Substitutions in an antibody against a Fic-like C-terminal domain

The target is the filamentation induced by cAMP protein Fic-like C-terminal domain-containing protein of Noviherbaspirillum saxi.

Target sequence: MDVTVEVAALLQVIQGNIPIPAMQAAMGLRNAEHFRKAYLAPAMTAGYLEMTLPDTPRSTRQRYRLTPLCLQRQRDLKGKP

Starting antibody Fv, with each chain numbered sequentially: VH: EVQLQQSGPVLVKPGASVKISCKASGYTFTDYNIHWVRQSNGKSLEWIGRIDPEDGETSYKHNFKDKASLTVDKSSSTAYMELHSLTSEDSAVYYCARMFLEYWGQGTTLTVSS VL: QAVVTQESALTTSPGETVTLTCRSSTGIGAGNHILNWVQEKPDHLFTGLIAGTSARVPGVPARFSGSLIGDKAALTITGAQTEDEAIYFCALLGVTPSVFGGGTKLTVL

Predicted starting complex, target first:
Amino acid sequence: MDVTVEVAALLQVIQGNIPIPAMQAAMGLRNAEHFRKAYLAPAMTAGYLEMTLPDTPRSTRQRYRLTPLCLQRQRDLKGKP
Amino acid sequence: EVQLQQSGPVLVKPGASVKISCKASGYTFTDYNIHWVRQSNGKSLEWIGRIDPEDGETSYKHNFKDKASLTVDKSSSTAYMELHSLTSEDSAVYYCARMFLEYWGQGTTLTVSS
Amino acid sequence: QAVVTQESALTTSPGETVTLTCRSSTGIGAGNHILNWVQEKPDHLFTGLIAGTSARVPGVPARFSGSLIGDKAALTITGAQTEDEAIYFCALLGVTPSVFGGGTKLTVL
Repeated sequence: MDVTVEVAALLQVIQGNIPIPAMQAAMGLRNAEHFRKAYLAPAMTAGYLEMTLPDTPRSTRQRYRLTPLCLQRQRDLKGKP
Repeated sequence: EVQLQQSGPVLVKPGASVKISCKASGYTFTDYNIHWVRQSNGKSLEWIGRIDPEDGETSYKHNFKDKASLTVDKSSSTAYMELHSLTSEDSAVYYCARMFLEYWGQGTTLTVSS
Repeated sequence: QAVVTQESALTTSPGETVTLTCRSSTGIGAGNHILNWVQEKPDHLFTGLIAGTSARVPGVPARFSGSLIGDKAALTITGAQTEDEAIYFCALLGVTPSVFGGGTKLTVL
């Protein structure tokens, strides 16, 4: 996958449907603005991460998951020698 | 350009304490954790611990919990590792590295000699 | 605590493709860890190559790539150069303790 080191690391810690505070905890990052700018937004823009509730983006129940594109690209990495 | 500049080599006697510094530049210091790693004779690497410069939260490998103390000074963008109760077994080269091991300091050689 | 295993030494020639591997006793690709590759050159010069299994650190030559092969992480050098002679470590971060492999000495003859 052709992503930054920040995004690649984020994608490796995501399991299932995960809220932002849990993603930050898994990354060991306390600065929410930095996390959104360097990790979350680029991962979503690249099409590797998506909201589970896209119609209510600010919902307190919002979760995020790896997209089918991300899962396919991860499978492609495993298939390469 | 991201740089991690470590303090110079140290020669001390057993039982001493030393404080190694790691000055960061070229990025926002509080955005990335700092790992500390040592390389002993035989070239193996051993993770010591990491610190979050934002709030000073630390995590240590079990055998370093009483040996090392990690701190930061946000105003100078500097991470510190203090090593306590030194023995000859602690002689090694010590490194700081940024969060994903992407950028490393030049190393600090510690020699503990009677 | 995970045990991370690498080949102790490999030899290649300029222009060849060589693959270094990294295996973890707790498995590669289980969540909550970040797999990284680091290069050590003479006089203790450490540089990061790959983070997150496959992302090249800025400035790292494109001949370095990271992937997974079976249950192992892999670092592939496509078209090895004489300056690639070094020791290569893999590391698992994001867990406590974080763990390094024993390193692979790559010789380029």

Nothing here was tested in a laboratory: the structures and all changes in binding are computed predictions.

What does light-chain I34V do to the starting design, which serves as the template until a mutant improves on it? In CDR-L1, I34 rests against A9 and V13 of a target helix. Predicted binding is essentially unchanged, and the template keeps its isoleucine. Valine, shorter by a carbon, still meets A9 but no longer reaches V13. That extra reach apparently matters little as long as a branched hydrophobic side chain covers A9.

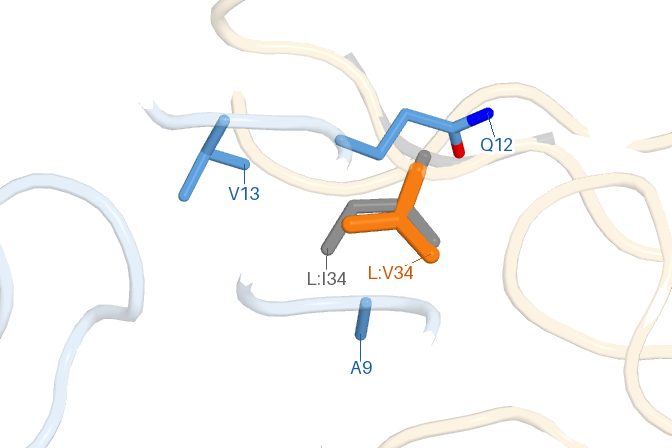
Light-chain I34V beside target A9, Q12 and V13, with the old side chain in gray, the new one in orange and the target's residues in blue. These views use one predicted model apiece and draw its polar contacts as dashes; the description keeps to bonds found in a majority of the models.

How does the complex respond to light-chain A55R, which puts a long, positively charged side chain in CDR-L2? The methyl group of A55 lies against target V5. Predicted binding is much weaker, and the substitution is dropped. The mutant cannot be placed reliably on the target, so its contacts are unknown. A plausible reading is that arginine is too large for the space beside V5, whose hydrocarbon surface also offers nothing to a charge.

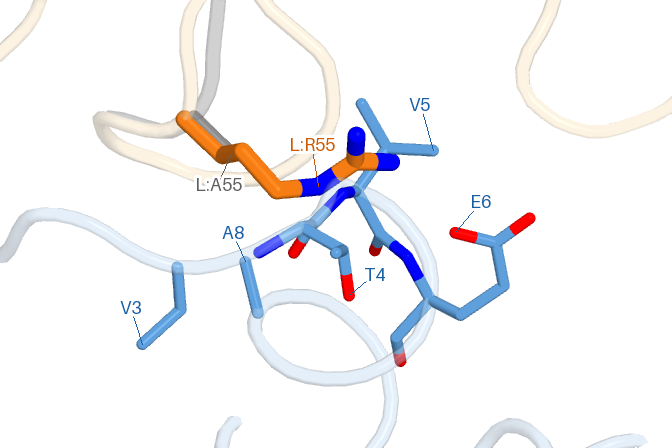
Light-chain A55R laid onto the template's pose, with target V3, T4, V5, E6 and A8.

What happens with light-chain A55Y, which replaces the same alanine against target V5 with an uncharged aromatic ring? This mutant also has far weaker predicted binding and is set aside. Again, no dependable arrangement of the complex emerges. Tyrosine can usually lie well against a valine, so the result suggests that charge is not the whole difficulty with arginine. Both residues probably need more room than this position has.

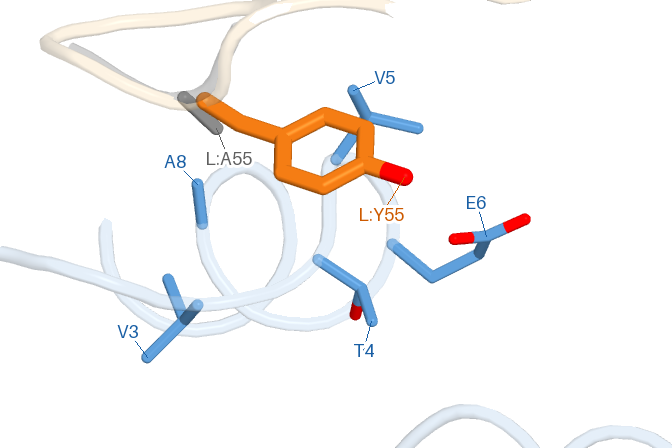
Light-chain A55Y laid onto the template's pose, with target V3, T4, V5, E6 and A8.

What is the effect of heavy-chain Y32W in CDR-H1? Y32 hydrogen-bonds to target E6 and lies against both E6 and H34. Binding is predicted to be much weaker, so the tyrosine stays. The mutant's position on the target is too uncertain for its contacts to be read. Tryptophan is aromatic and can donate a hydrogen bond, but its ring system is broader and its donor sits elsewhere. It probably cannot reproduce the fit between E6 and H34.

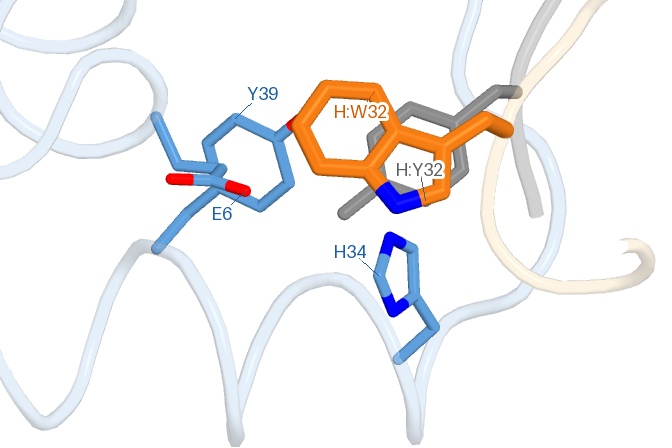
Heavy-chain Y32W with target E6, H34 and Y39.

How does light-chain G52R fare? G52, in CDR-L2, has no side chain and uses its backbone to hydrogen-bond to target Q12. The result is far weaker predicted binding, and the template is unchanged. No trustworthy binding geometry is found for the mutant. A backbone hydrogen bond requires the loop to come very close to the target helix, so there is likely little space for arginine. Glycine may also allow a backbone turn that other residues find strained.

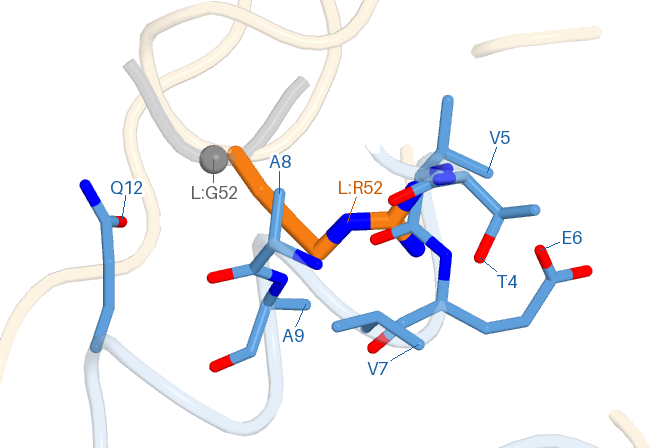
Light-chain G52R laid onto the template's pose, with target T4 through A9 and Q12.

What follows from heavy-chain Y32S, which removes the ring lying against target E6 and H34 but retains a hydroxyl, the kind of group that bonds to E6? Predicted binding becomes much weaker, and serine is not adopted. This complex also fails to settle into a credible arrangement. Serine holds its hydroxyl close to the backbone, probably too far from E6, and offers no flat surface to H34. Taken with tryptophan, this suggests that the site needs both the ring and a well-placed donor.

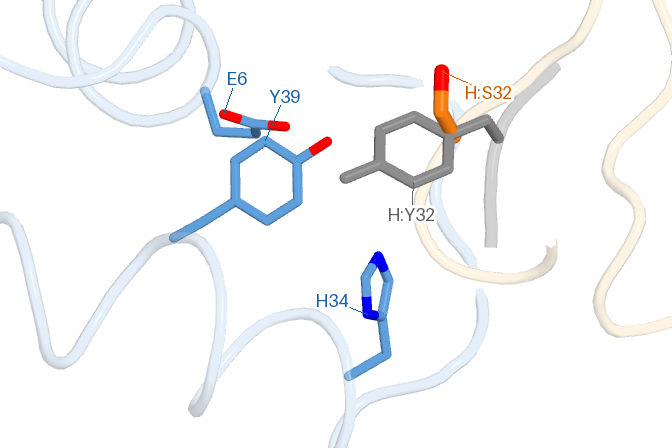
Heavy-chain Y32S with target E6, H34 and Y39.

What does light-chain P97D change? This CDR-L3 proline makes no consistent contact with the target, and the substitution trades its rigid ring for an acidic side chain. Predicted binding is much stronger, and the mutant becomes the template. D97 makes no lasting target contact either. Elsewhere, light-chain V95 now meets target G28, and heavy-chain E54 meets target N31. Removing the proline may let CDR-L3 settle differently against the target loop, but these contacts do not clearly explain so large a gain.

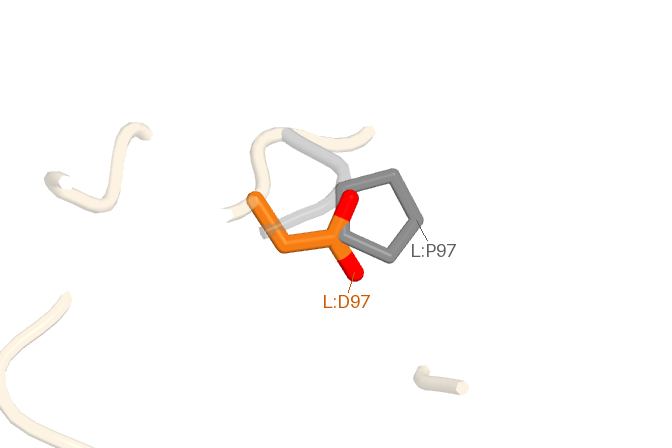
Light-chain P97D, with no target residue near enough to be drawn.

On the template carrying P97D, what does light-chain A55P do? It exchanges the alanine against target V5 for a compact hydrophobic ring that restricts the backbone. The mutant is far weaker in predicted binding and is discarded. P55 touches both V5 and A8, and light-chain G52 regains a backbone hydrogen bond to target Q12 that the current template lacks. However, light-chain I34 loses target M27, while light-chain S54 and L68 lose their contact and backbone hydrogen bond, respectively, with target L77. Even this modest addition of bulk, perhaps with a stiffer loop, seems to unseat neighboring residues.

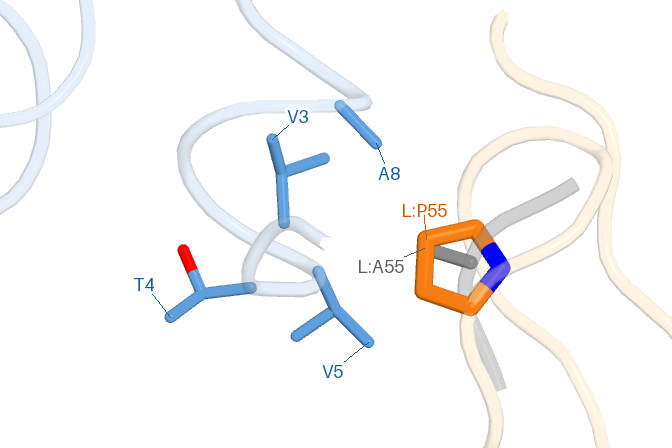
Light-chain A55P with target V3, T4, V5 and A8.

What comes of light-chain G52F? In the current template, the glycine only grazes target A8, A9 and Q12. Much weaker binding is predicted, so glycine is retained. The phenyl ring lies against target V5, A8, A9 and Q12, but the antibody shifts on the target. Heavy-chain R98 gains a salt bridge to target E6, while heavy-chain D31, N33 and D52 lose hydrogen bonds to target H34, G28 and R30, respectively. The ring probably acts as a wedge, making contacts locally at the expense of the heavy chain's hold.

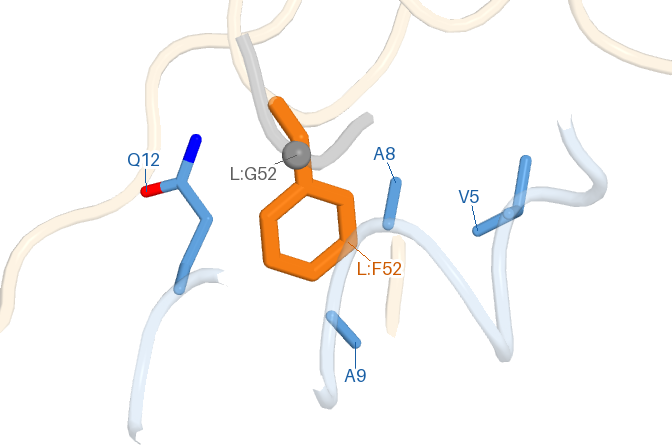
Light-chain G52F with target V5, A8, A9 and Q12.

How much does heavy-chain E57Q matter? E57, in CDR-H2, forms a salt bridge with target R30, and glutamine has nearly the same shape without the charge. Predicted binding stays about level, and the template keeps E57. The salt bridge is gone, and Q57 only brushes R30. One likely explanation is that heavy-chain D55, which pairs with R30 in the starting design, makes a second acidic partner dispensable.

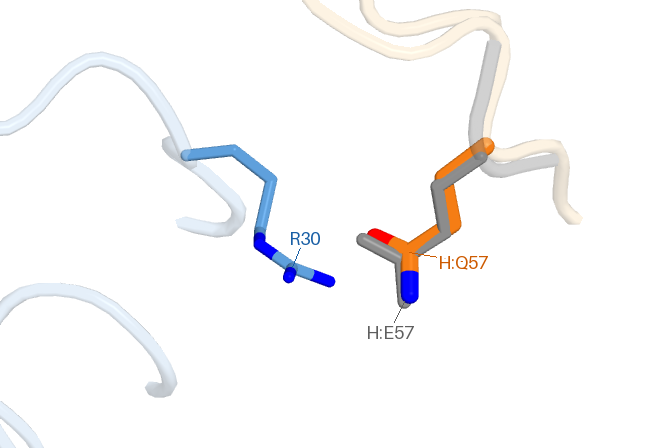
Heavy-chain E57Q beside target R30.

What about light-chain G52L, which puts a flexible aliphatic side chain where glycine skims target A8, A9 and Q12? Predicted binding turns out far weaker, and the mutant goes no further. It has no well-defined placement on the target. Charged, aromatic and aliphatic replacements have now all cost heavily here. Their shared feature is that they add a sizable side chain, which points to crowding or a need for glycine's backbone freedom.

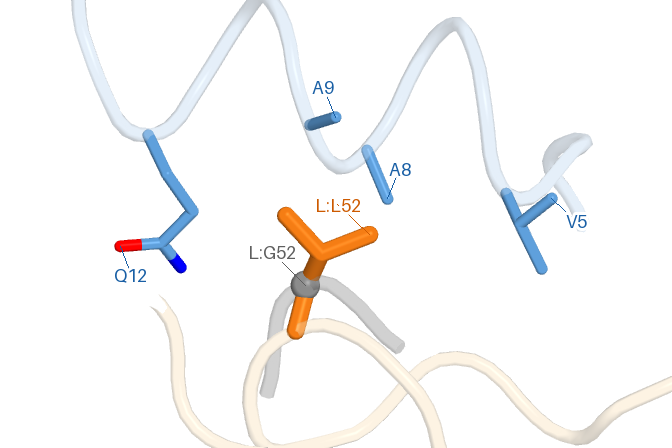
Light-chain G52L laid onto the template's pose, with target V5, A8, A9 and Q12.

What results from light-chain N32G in CDR-L1? The asparagine makes only glancing contact with target V13 and Q15, and glycine removes its side chain altogether. Predicted binding is stronger, and N32G joins P97D in the template. G32 remains in faint contact with V13 and no longer meets Q15, so no new interaction accounts for the gain. The loop may benefit from extra flexibility, or from shedding a polar group that has no good partner.

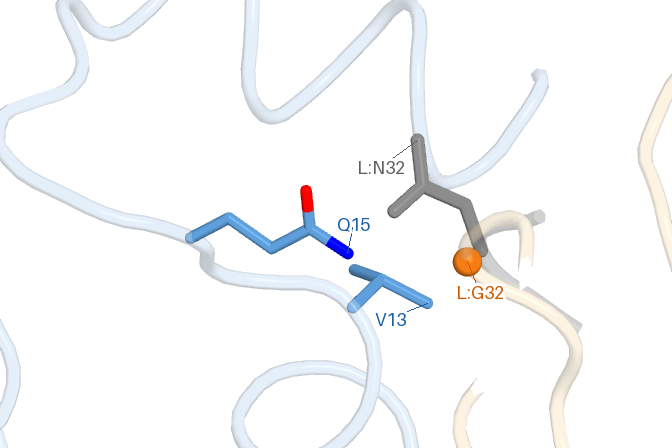
Light-chain N32G near target V13 and Q15.

How does heavy-chain F100H affect the complex? In CDR-H3, F100 lies among target E6, A9, M27 and Y39, and histidine offers a smaller, more polar ring. The model predicts stronger binding, and this substitution is carried forward too. H100 gives up the contacts with E6, A9 and M27, but stays against Y39 and hydrogen-bonds to it. Heavy-chain Y32 gains a hydrogen bond to target H34 and a contact with target Y39. Against this, heavy-chain D31 loses a backbone hydrogen bond to H34, and heavy-chain E102 comes near the like-charged target E6. The likely lesson is that this partly polar site rewards a directed hydrogen bond and a better seat for Y32 more than broad hydrophobic contact.

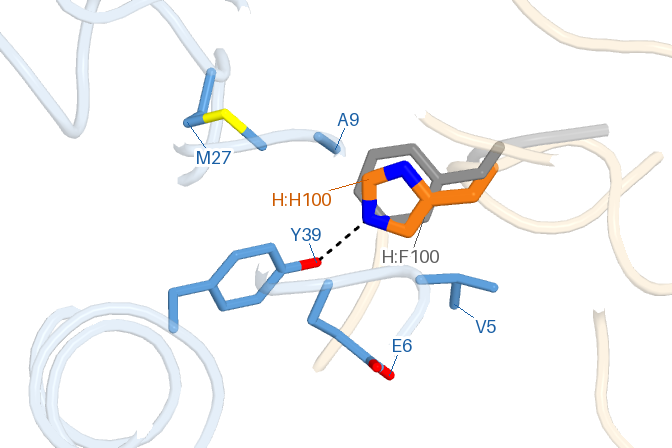
Heavy-chain F100H with target V5, E6, A9, M27 and Y39.

With H100 in the template, what does heavy-chain E57D do? It keeps the negative charge of the glutamate that pairs with target R30, on a shorter side chain. There is no appreciable change in predicted binding, and the substitution is not kept. D57 touches R30 without forming the salt bridge, presumably for lack of reach. Far away, light-chain L68 gains a backbone hydrogen bond to target G79. As with glutamine, losing this salt bridge seems to cost little.

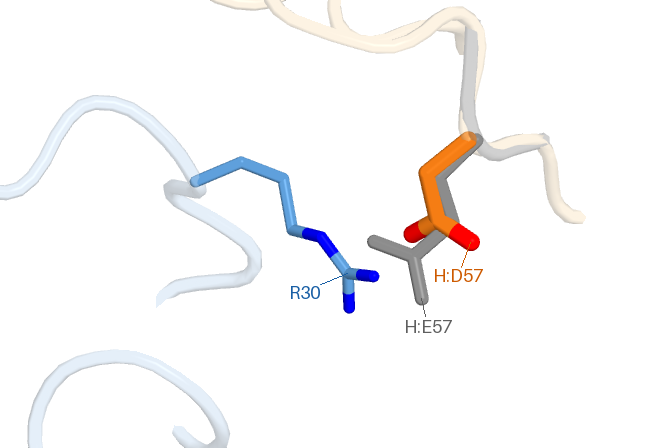
Heavy-chain E57D beside target R30.

What does heavy-chain E57Q do on this newer template, where E57 still forms its salt bridge with target R30? Predicted binding is once more about the same, and E57 remains. This time Q57 rests against R30, light-chain L68 gains the backbone hydrogen bond to target G79, and light-chain I69 meets target K80. These additions near the target's C-terminus bring no net benefit. The similar outcome on different templates supports the inference that the charge at position 57 is optional.

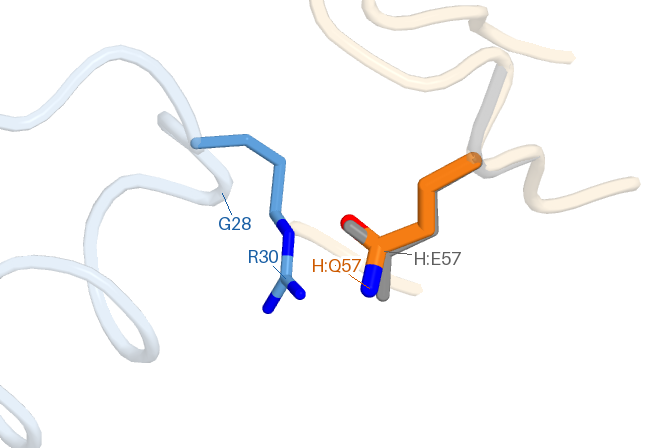
Heavy-chain E57Q with target G28 and R30.

What is the consequence of light-chain V95P in CDR-L3? V95 lies against target M27 and G28, where a helix gives way to a loop. The mutant roughly matches the template in predicted binding and does not replace it. P95 touches target A26 instead, and heavy-chain E57 adds close contact with target R30. One small hydrophobic contact appears to stand in for another.

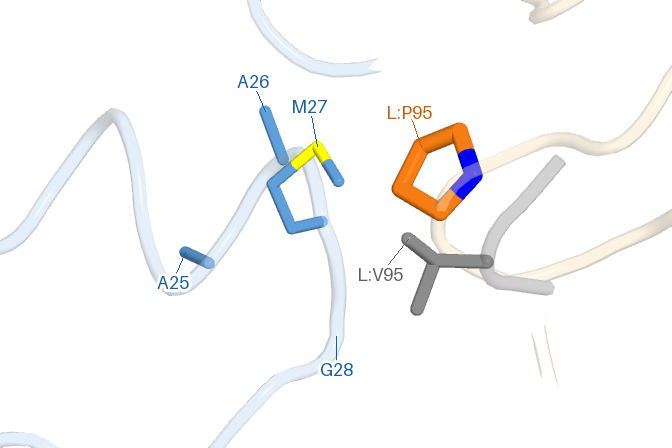
Light-chain V95P with target A25, A26, M27 and G28.

The best design overall carries light-chain N32G+P97D and heavy-chain F100H. Its predicted binding is much stronger than that of the starting design, and its interface is modelled with confidence.

Its sequence is: VH: EVQLQQSGPVLVKPGASVKISCKASGYTFTDYNIHWVRQSNGKSLEWIGRIDPEDGETSYKHNFKDKASLTVDKSSSTAYMELHSLTSEDSAVYYCARMHLEYWGQGTTLTVSS VL: QAVVTQESALTTSPGETVTLTCRSSTGIGAGGHILNWVQEKPDHLFTGLIAGTSARVPGVPARFSGSLIGDKAALTITGAQTEDEAIYFCALLGVTDSVFGGGTKLTVL

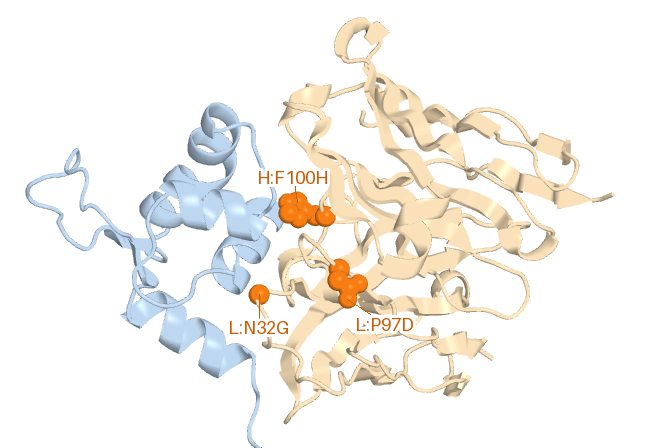
The whole final complex, with the target in pale blue, the antibody in pale orange and the side chains that differ from the start as orange spheres.

Around target E6, H34 and Y39, the predictions favor rings that can also hydrogen-bond: tyrosine at heavy-chain 32, rather than tryptophan or serine, and histidine over phenylalanine at heavy-chain 100. The target loop from G28 to N31 is held by polar groups, with heavy-chain N33, R50 and D52 bonding to its backbone and D55 pairing with R30, although none of these was varied. Heavy-chain 57 accepts glutamate, aspartate or glutamine.

Along the target helix bearing V5, A8, A9 and Q12, the predictions favor a close approach by small residues, with glycine at light-chain 52 and alanine at light-chain 55. Bulky side chains at either position, and proline at 55, are best avoided even when they add contacts. Light-chain 34 takes isoleucine or valine against target A9, and light-chain 95 takes valine or proline. Glycine at light-chain 32 and aspartate at light-chain 97 are also favored despite having little or no contact with the target, probably through their influence on the loops that do touch it.